# Tuning a nanobody against a UPF0102 protein

The surface covered by this nanobody consisted of a helical stretch, the loop and strand that follow it, and the tail of the chain, with hydrophobic side chains lying among charged ones. It belongs to the UPF0102 protein SAMN04515663_101604 from Gammaproteobacteria. All structures and binding effects described here came from computational prediction, not laboratory measurement.

Target sequence: MAGPVKLPRSNKDSGSEAEKQAAHWLTEQGLIVVARNFRCRQGEIDLIMQDGDTLVFTEVRWRSNPSHGGALASVDHHKQRRLILAARHYLGRHPQYHDRPCRFDVLGMEPDNNNTVRYQWIQNAFYSE

Starting nanobody: QVQLVEYGGGSVQAGGYLRLSCVASGSLGNLVGMGWYRQAPGKERELVASISIGGGTAYADSVKGRFTISRDNAKNTVYLQMNSLKPEDTAVYYCAAFFFSGTIYTYWGQGTQVTVSS

Here is the predicted structure of the unmutated complex.
């Protein structure tokens, strides 16, 4: 059995567990959880956070093997487009955010030597094309 | 390009009512919502009511229970029904339309005066 901290073993497990750990870690950085696992027909958003007045749409990426390009490299243009469409649908249901700034972040998570998690938080990771 | 035209402002006595409307025209594909803001002399512009294209609404605390925002999707028109008007509601009322393409951008109407006398 793994130690007291369970690392994800499958894509299904990694999504749920990674999101929980990501949300906790981001709250330690001062952000507030607004929503988890928002889904619509065009896409999904792992975490929606608030950083002061700014609404933050966050993609969580678990990396079993660290890549040269890091977490941002794993979010291609197709994924970025789906995130933007999902964010638009979220805003189209929540008028309280219409007059506030928003951004897209990527939070990379990868195992460390000590059975812990290393975080790579990339703020303002991409823009609409 | 988007244009917003407001209708329905004017003068009423306290306790009266008014109905504002705002007609949006132009390229509305990225529209996420519309709303009403107001600005009294010497004060900052503030939210009055907002409605998303999905039907969600938000209201300033000072108008809850008195004002109702609604939308006619077929005519791209948003309405603000203002009941039980108070002198404190006196302001220029602006229609806003909110769009999203990765960031939020906003179009504003020219504004319409609402004056509520004692």
């Amino acid at each position: 059995m793994a130690g007291p901290v369970k690392l994800p073993r499958s894509n299904k497990d990694s999504g749920s567990e990674a999101e929980k750990q990501a949300a906790h870690w981001l709250t330690e950085q001062g952000l507030i959880v607004v929503a988890r696992n928002f889904r619509c027909r065009q896409g999904e958003i792992d975490l929606i956070m608030q950083d002061g007045d700014t609404l933050v749409f966050t993609e969580v990426r678990w990396r079993s093997n660290p890549s040269h390009g890091g977490a941002l490299a794993s979010v291609d243009h197709h994924k970025q487009r789906r995130l933007i469409l999902a964010a638009r649908h979220y805003l189209g249901r929540h008028p309280q955010y219409h007059d506030r700034p928003c951004r897209f972040d990527v939070l990379g998570m990868e195992p460390d030597n000590n059975n812990t998690v290393r975080y790579q938080w990339i703020q303002n990771a991409f823009y609409s094309e | 390009q988007v244009q917003l035209v407001e209708y329905g402002g004017g003068s009423v006595q306290a306790g009266g009512y008014l109905r504002l409307s705002c007609v949006a025209s132009g390229s509305l594909g990225n529209l996420v919502g519309m709303g009403w803001y107001r600005q009294a002399p010497g004060k900052e512009r503030e939210l009055v009511a907002s409605i998303s294209i999905g039907g969600g609404t938000a209201y300033a605390d000072s108008v809850k229970g008195r004002f109702t925002i609604s939308r006619d999707n077929a005519k791209n028109t948003v309405y603000l029904q203002m009941n039980s008007l108070k002198p404190e509601d006196t302001a220029v009322y602006y229609c806003a339309a909110f769009f999203f393409s990765g960031t939020i951008y906003t179009y504003w109407g020219q504004g319409t005066q609402v004056t509520v006398s004692s």

Numbering runs sequentially along each chain, without an antibody scheme. Each trial modified the best design so far, called the reference, and replacements always refer to the binder.

## Trial 1: G56->N and S101->T

G56 in CDR2 only grazed target R93 and P95, while S101 in CDR3 made a backbone hydrogen bond to target S128. Together, the replacements yielded a much tighter predicted binder, which became the reference.

N56 packed against R93 and P95 and hydrogen-bonded to the R93 backbone. T101 lost the S128 bond in this model and brushed target I84, while binder V32 gained contact with target H98. Filling the space beside glycine plausibly helped, though neither replacement was tested alone.

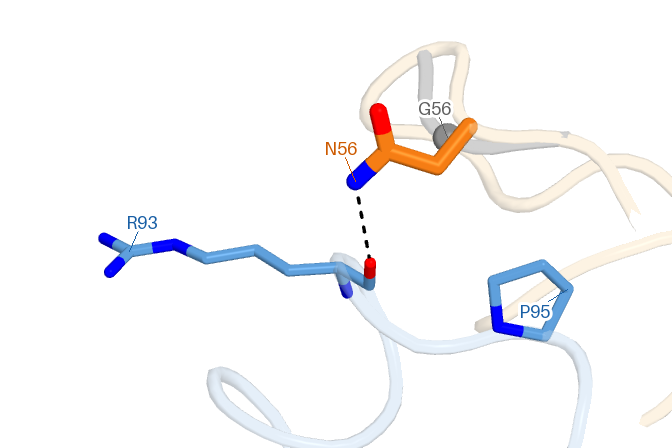
G56->N beside target R93 and P95, with the old side chain gray, the new one orange and target residues blue. Here and below, any dashes link polar atoms that lie close in one sampled model; the text counts only contacts that most of the models share.

## Trial 2: N56->M and F98->Q

N56 held its new bond to target R93, and F98 in CDR3 lay against target H98 and D99. Once both were replaced, the predicted interaction was severely undermined.

The model found no reliable binding arrangement. Methionine cannot reproduce asparagine's hydrogen bonding, and glutamine lacks a ring for packing, but either explanation was conjecture.

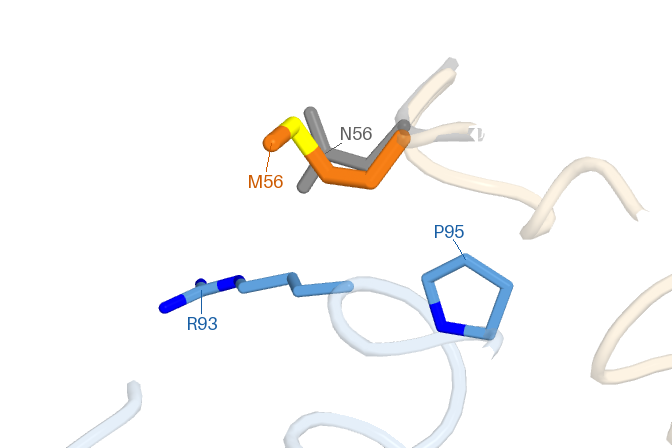
N56->M overlaid on the earlier pose, near target R93 and P95.

## Trial 3: G33->S and S52->N

G33 in CDR1 skimmed target H98. S52 in CDR2 hydrogen-bonded to the backbone of target G92 and nestled against G92, R93 and P95. When introduced, the pair sharply impaired predicted binding.

No convincing complex emerged. Both replacements added bulk close to the target, so crowding was a reasonable suspicion.

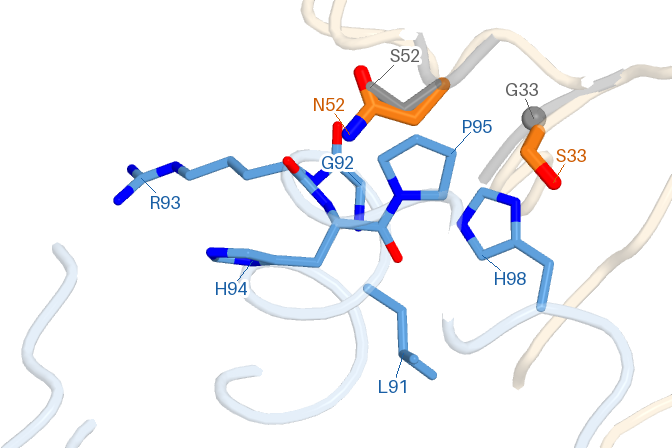
S52->N and G33->S overlaid on the earlier pose, near target G92, R93, P95 and H98.

## Trial 4: V32->F, S52->Q, F100->V and G102->L

V32 in CDR1 touched target R88, L91 and H98, and S52 sat against G92. In CDR3, F100 rested among target I84, A87, R88, L91, C102 and F104, while G102 lightly met I84, F104 and S128. With these replacements, the binder ranked far below the reference in predicted binding.

Its placement was uncertain. Valine probably underfilled the largely hydrophobic pocket around binder F100, and the other, larger side chains may have clashed.

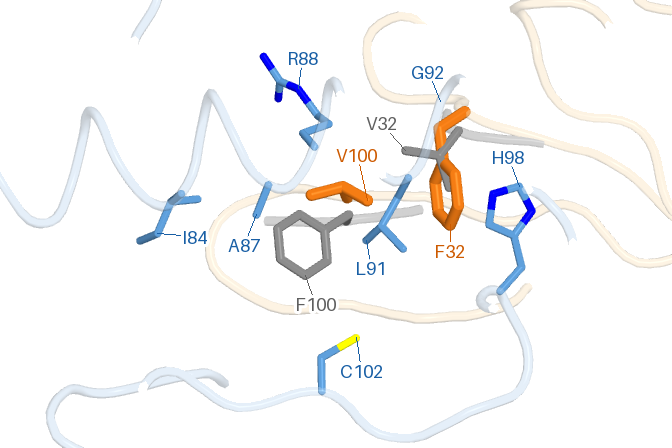
F100->V and V32->F overlaid on the earlier pose, near target I84, A87, R88 and L91.

## Trial 5: V32->I and F98->H

V32 packed against target R88, L91 and H98, and binder F98 against target H98 and D99. Introducing the pair raised predicted binding, and both replacements were carried forward.

I32 kept valine's partners, while the binder's new H98 retained target H98 but no longer packed against D99. Isoleucine may have fitted more snugly, or histidine may have suited the polar surroundings. The contacts did not settle which.

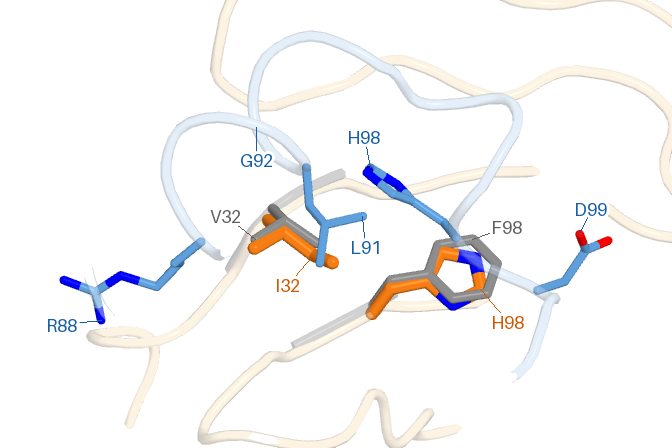
V32->I and F98->H with target R88, L91, H98 and D99.

## Trial 6: G29->I and G54->A

G29 in CDR1 was by now only glancing off target R88, and G54 in CDR2 shared a backbone-to-backbone hydrogen bond with target G92. The replacements yielded a predicted binder about equivalent to the reference, which stayed in place.

I29 found no lasting partner, although neighboring N30 packed against R88. A54 kept the backbone bond and added contact with target R93. Extra contact evidently did not guarantee a gain.

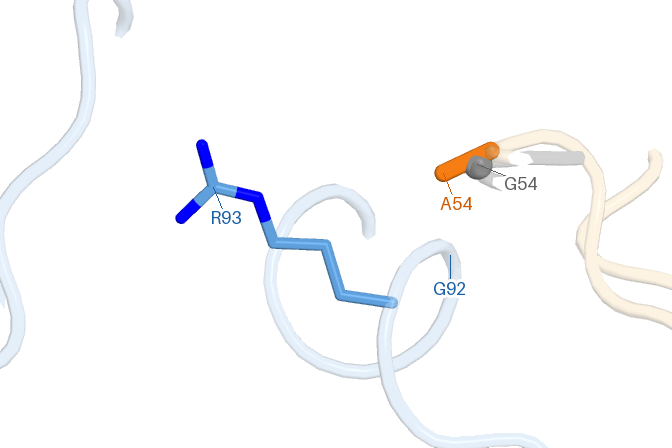
G54->A next to target G92 and R93.

## Trial 7: S52->A and I53->V

S52 still hydrogen-bonded to target G92, against which I53 also packed. Once both were trimmed, the predicted interaction was essentially preserved, and the reference was unchanged.

A52 lost the hydrogen bond but still fitted against target G92, R93 and P95. V53 stayed on G92, and binder A58 settled against P95. Small size appeared to matter more at position 52 than the hydroxyl did.

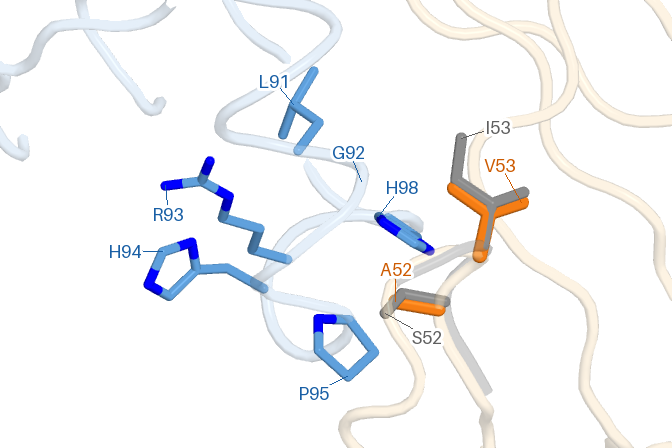
S52->A and I53->V alongside target G92, R93 and P95.

## Trial 8: A58->V and I104->K

A58 had only faint contact with target P95 and Q96, while I104 in CDR3 packed against target L91, H98 and C102. When introduced, the replacements impaired predicted binding.

V58 packed against P95. K104 kept isoleucine's partners and added hydrogen bonds to the backbones of target Y97, H98 and R100, while binder F100 lost contact with target I84. Partly burying a charge may have cost more than those bonds repaid, though valine's role was not separated.

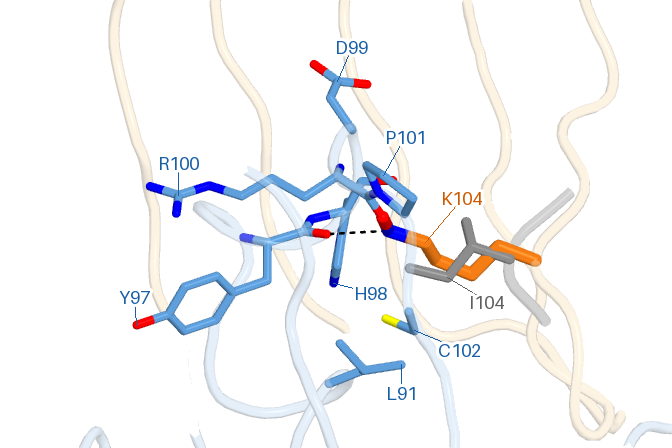
I104->K among target L91, Y97, H98, R100 and C102.

## Trial 9: S52->A, I53->V, A58->L and T103->R

S52 and I53 lay against target G92, A58 grazed P95 and Q96, and T103 in CDR3 scarcely reached target C102. With these replacements, the binder ranked above the reference in predicted binding and took its place.

L58 packed against P95 and Q96, and R103 reached target Y127. A52 packed against R93 and P95, and V53 against G92. Elsewhere, binder N30 gained packing against target R88, and N56 lost its packing against R93.

Since the replacements at 52 and 53 had been neutral as a pair, the gain probably involved L58, R103 or both. Leucine suits proline's nonpolar ring, and arginine can lie along an aromatic face.

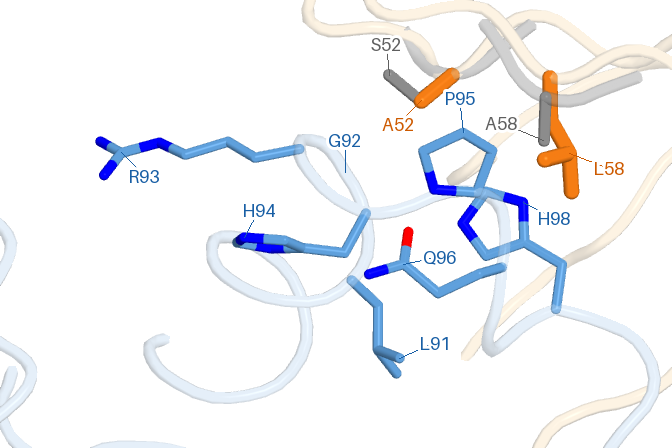
S52->A and A58->L near target R93, P95 and Q96.

## Trial 10: G29->D, I32->L, A52->H and F100->Y

G29 brushed target R88, I32 touched R88, L91 and H98, A52 faced R93 and P95, and binder F100 filled its pocket. Introducing this set greatly lowered predicted binding.

The model could not place the binder confidently. Histidine may have crowded position 52, as suspected for asparagine and glutamine, and tyrosine would have brought a hydroxyl into nonpolar surroundings.

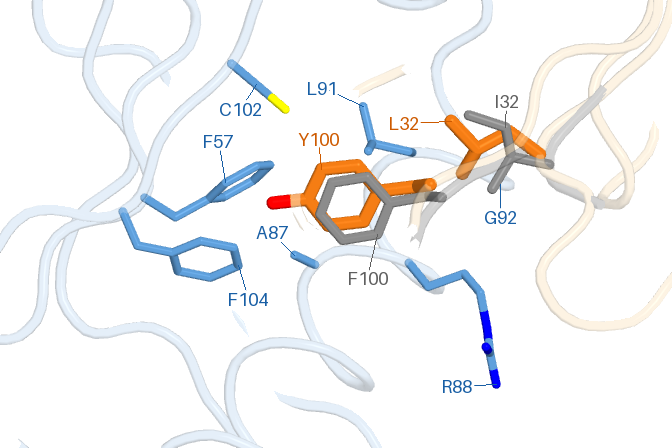
F100->Y and I32->L overlaid on the earlier pose, near target F57, R88, L91 and F104.

## Trial 11: G33->A and F100->H

G33 lay just within reach of target H98, and binder F100 sat among target A87, L91, F104 and their neighbors. The replacements yielded a far looser predicted binder.

No dependable pose was found. Histidine is smaller and more polar than phenylalanine, probably a poor match for this pocket. Alternatively, position 33 may have had no room for any side chain.

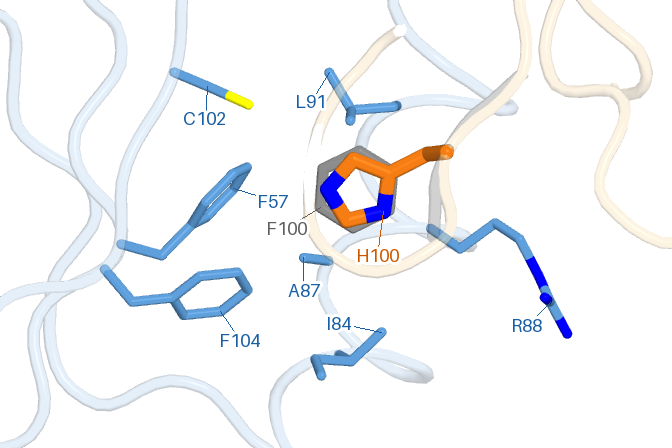
F100->H overlaid on the earlier pose, near target I84, A87, L91 and F104.

## Trial 12: V53->L, T57->E, F100->W and I104->L

V53 packed against target G92, and T57 skimmed P95. Binder F100 and I104 both contacted target L91 and C102. Once all were replaced, the predicted interaction was heavily undermined.

The binder shifted, and none of the new residues held steady contact. Binder N30 also lost its hydrogen bond and packing with target R88, and A52 left R93. Tryptophan may have been too large for the pocket, though the other replacements could have contributed.

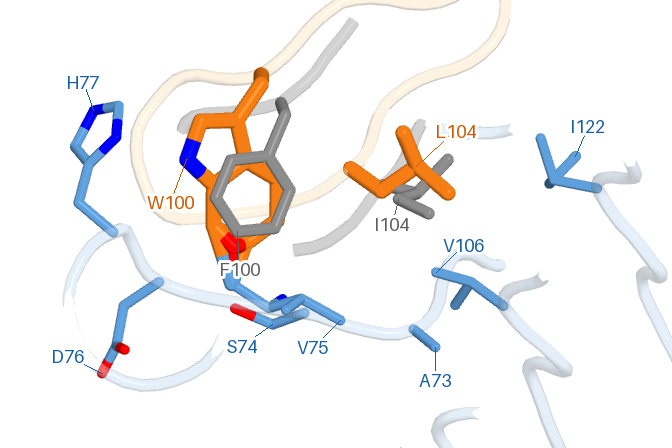
F100->W and I104->L, with the old binder overlaid on the new pose, near target V75, D76, H77 and V106.

## Trial 13: N56->G, L58->A, F100->V and R103->K

N56 bonded to the backbone of target R93, L58 covered P95 and Q96, binder F100 occupied the pocket, and R103 leaned on target Y127. When introduced, the replacements badly impaired predicted binding.

The complex could not be modelled with confidence. Every side chain shrank, presumably giving up packing in several places at once.

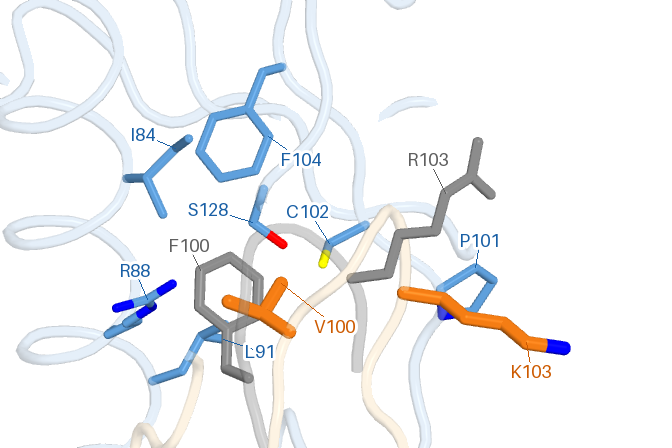
F100->V and R103->K with target I84, L91, C102, F104 and S128.

## Trial 14: G54->A and N56->D

G54 and N56 hydrogen-bonded to the backbones of target G92 and R93, respectively. With both replaced, the binder ranked alongside the reference in predicted binding and was not carried forward.

A54 again kept its bond and touched R93. D56 lost asparagine's bond but packed against R93 and P95. That bond was apparently dispensable here, perhaps offset by the packing or by aspartate's attraction to arginine.

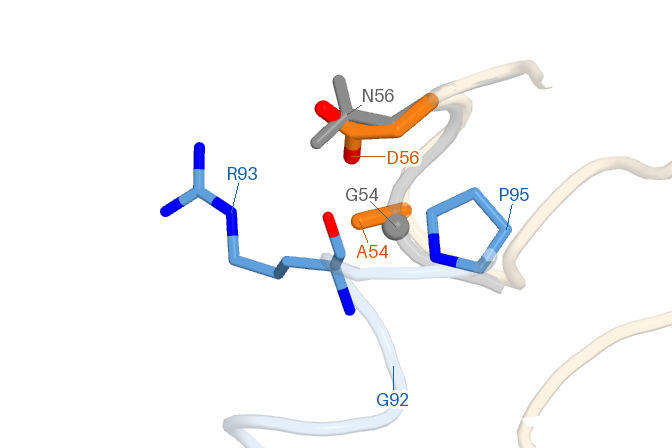
N56->D and G54->A beside target G92, R93 and P95.

## Trial 15: S50->Y and F100->L

S50 in CDR2 made marginal contact with target P95, while binder F100 remained in its pocket. Introducing the pair lowered predicted binding drastically.

No credible pose resulted. Leucine is hydrophobic but lacks phenylalanine's flat ring, and tyrosine may have been too bulky near P95.

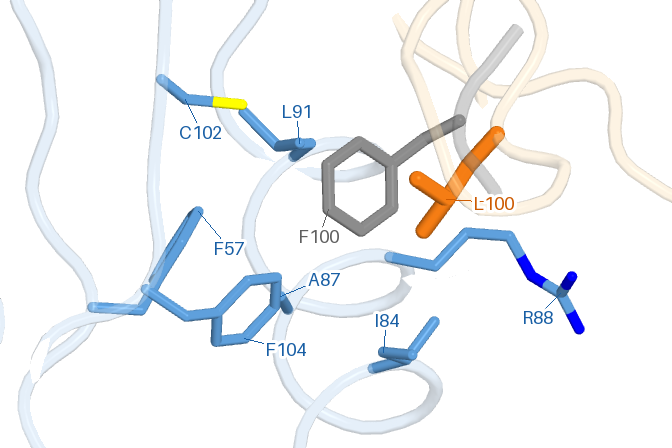
F100->L overlaid on the earlier pose, near target F57, A87, L91 and F104.

## What this target wants

The best design came from trial 9. It carried V32->I, S52->A, I53->V, G56->N, A58->L, F98->H, S101->T and T103->R, and was predicted to bind far better than the start, with a confidently modelled interface.

Final nanobody: QVQLVEYGGGSVQAGGYLRLSCVASGSLGNLIGMGWYRQAPGKERELVASIAVGGNTLYADSVKGRFTISRDNAKNTVYLQMNSLKPEDTAVYYCAAHFFTGRIYTYWGQGTQVTVSS

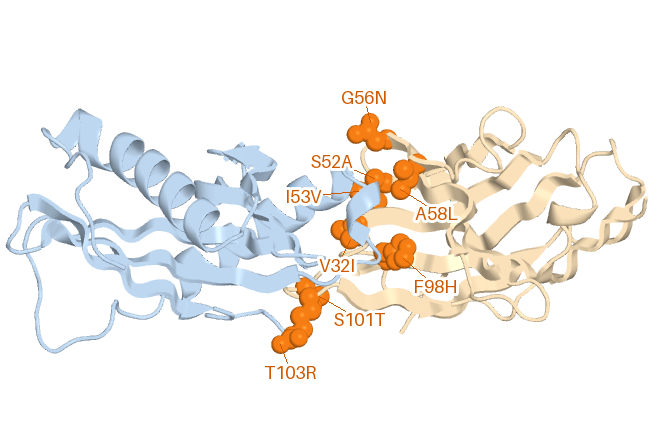
The final complex, with the target pale blue, the binder pale orange and side chains that differ from the start as orange spheres.

The predictions favored a hydrophobic core around target L91, formed by binder I32, F100 and I104. Every design that replaced F100 fared far worse, though always with other replacements present. Histidine at binder position 98, against target H98, accompanied a gain.

Along target G92 to Q96, they favored serine or alanine at 52, valine or isoleucine at 53, glycine or alanine at 54, asparagine or aspartate at 56, and leucine at 58. Around the edges, binder N30 hydrogen-bonded to target R88, framework Y37 to D99 and T101, through the backbone, to S128, while R103 packed against Y127.

On this evidence, with its caveat of combined edits, the predictions argued against replacing binder F100, enlarging positions 33 or 50, going beyond serine's size at 52, or putting lysine at 104.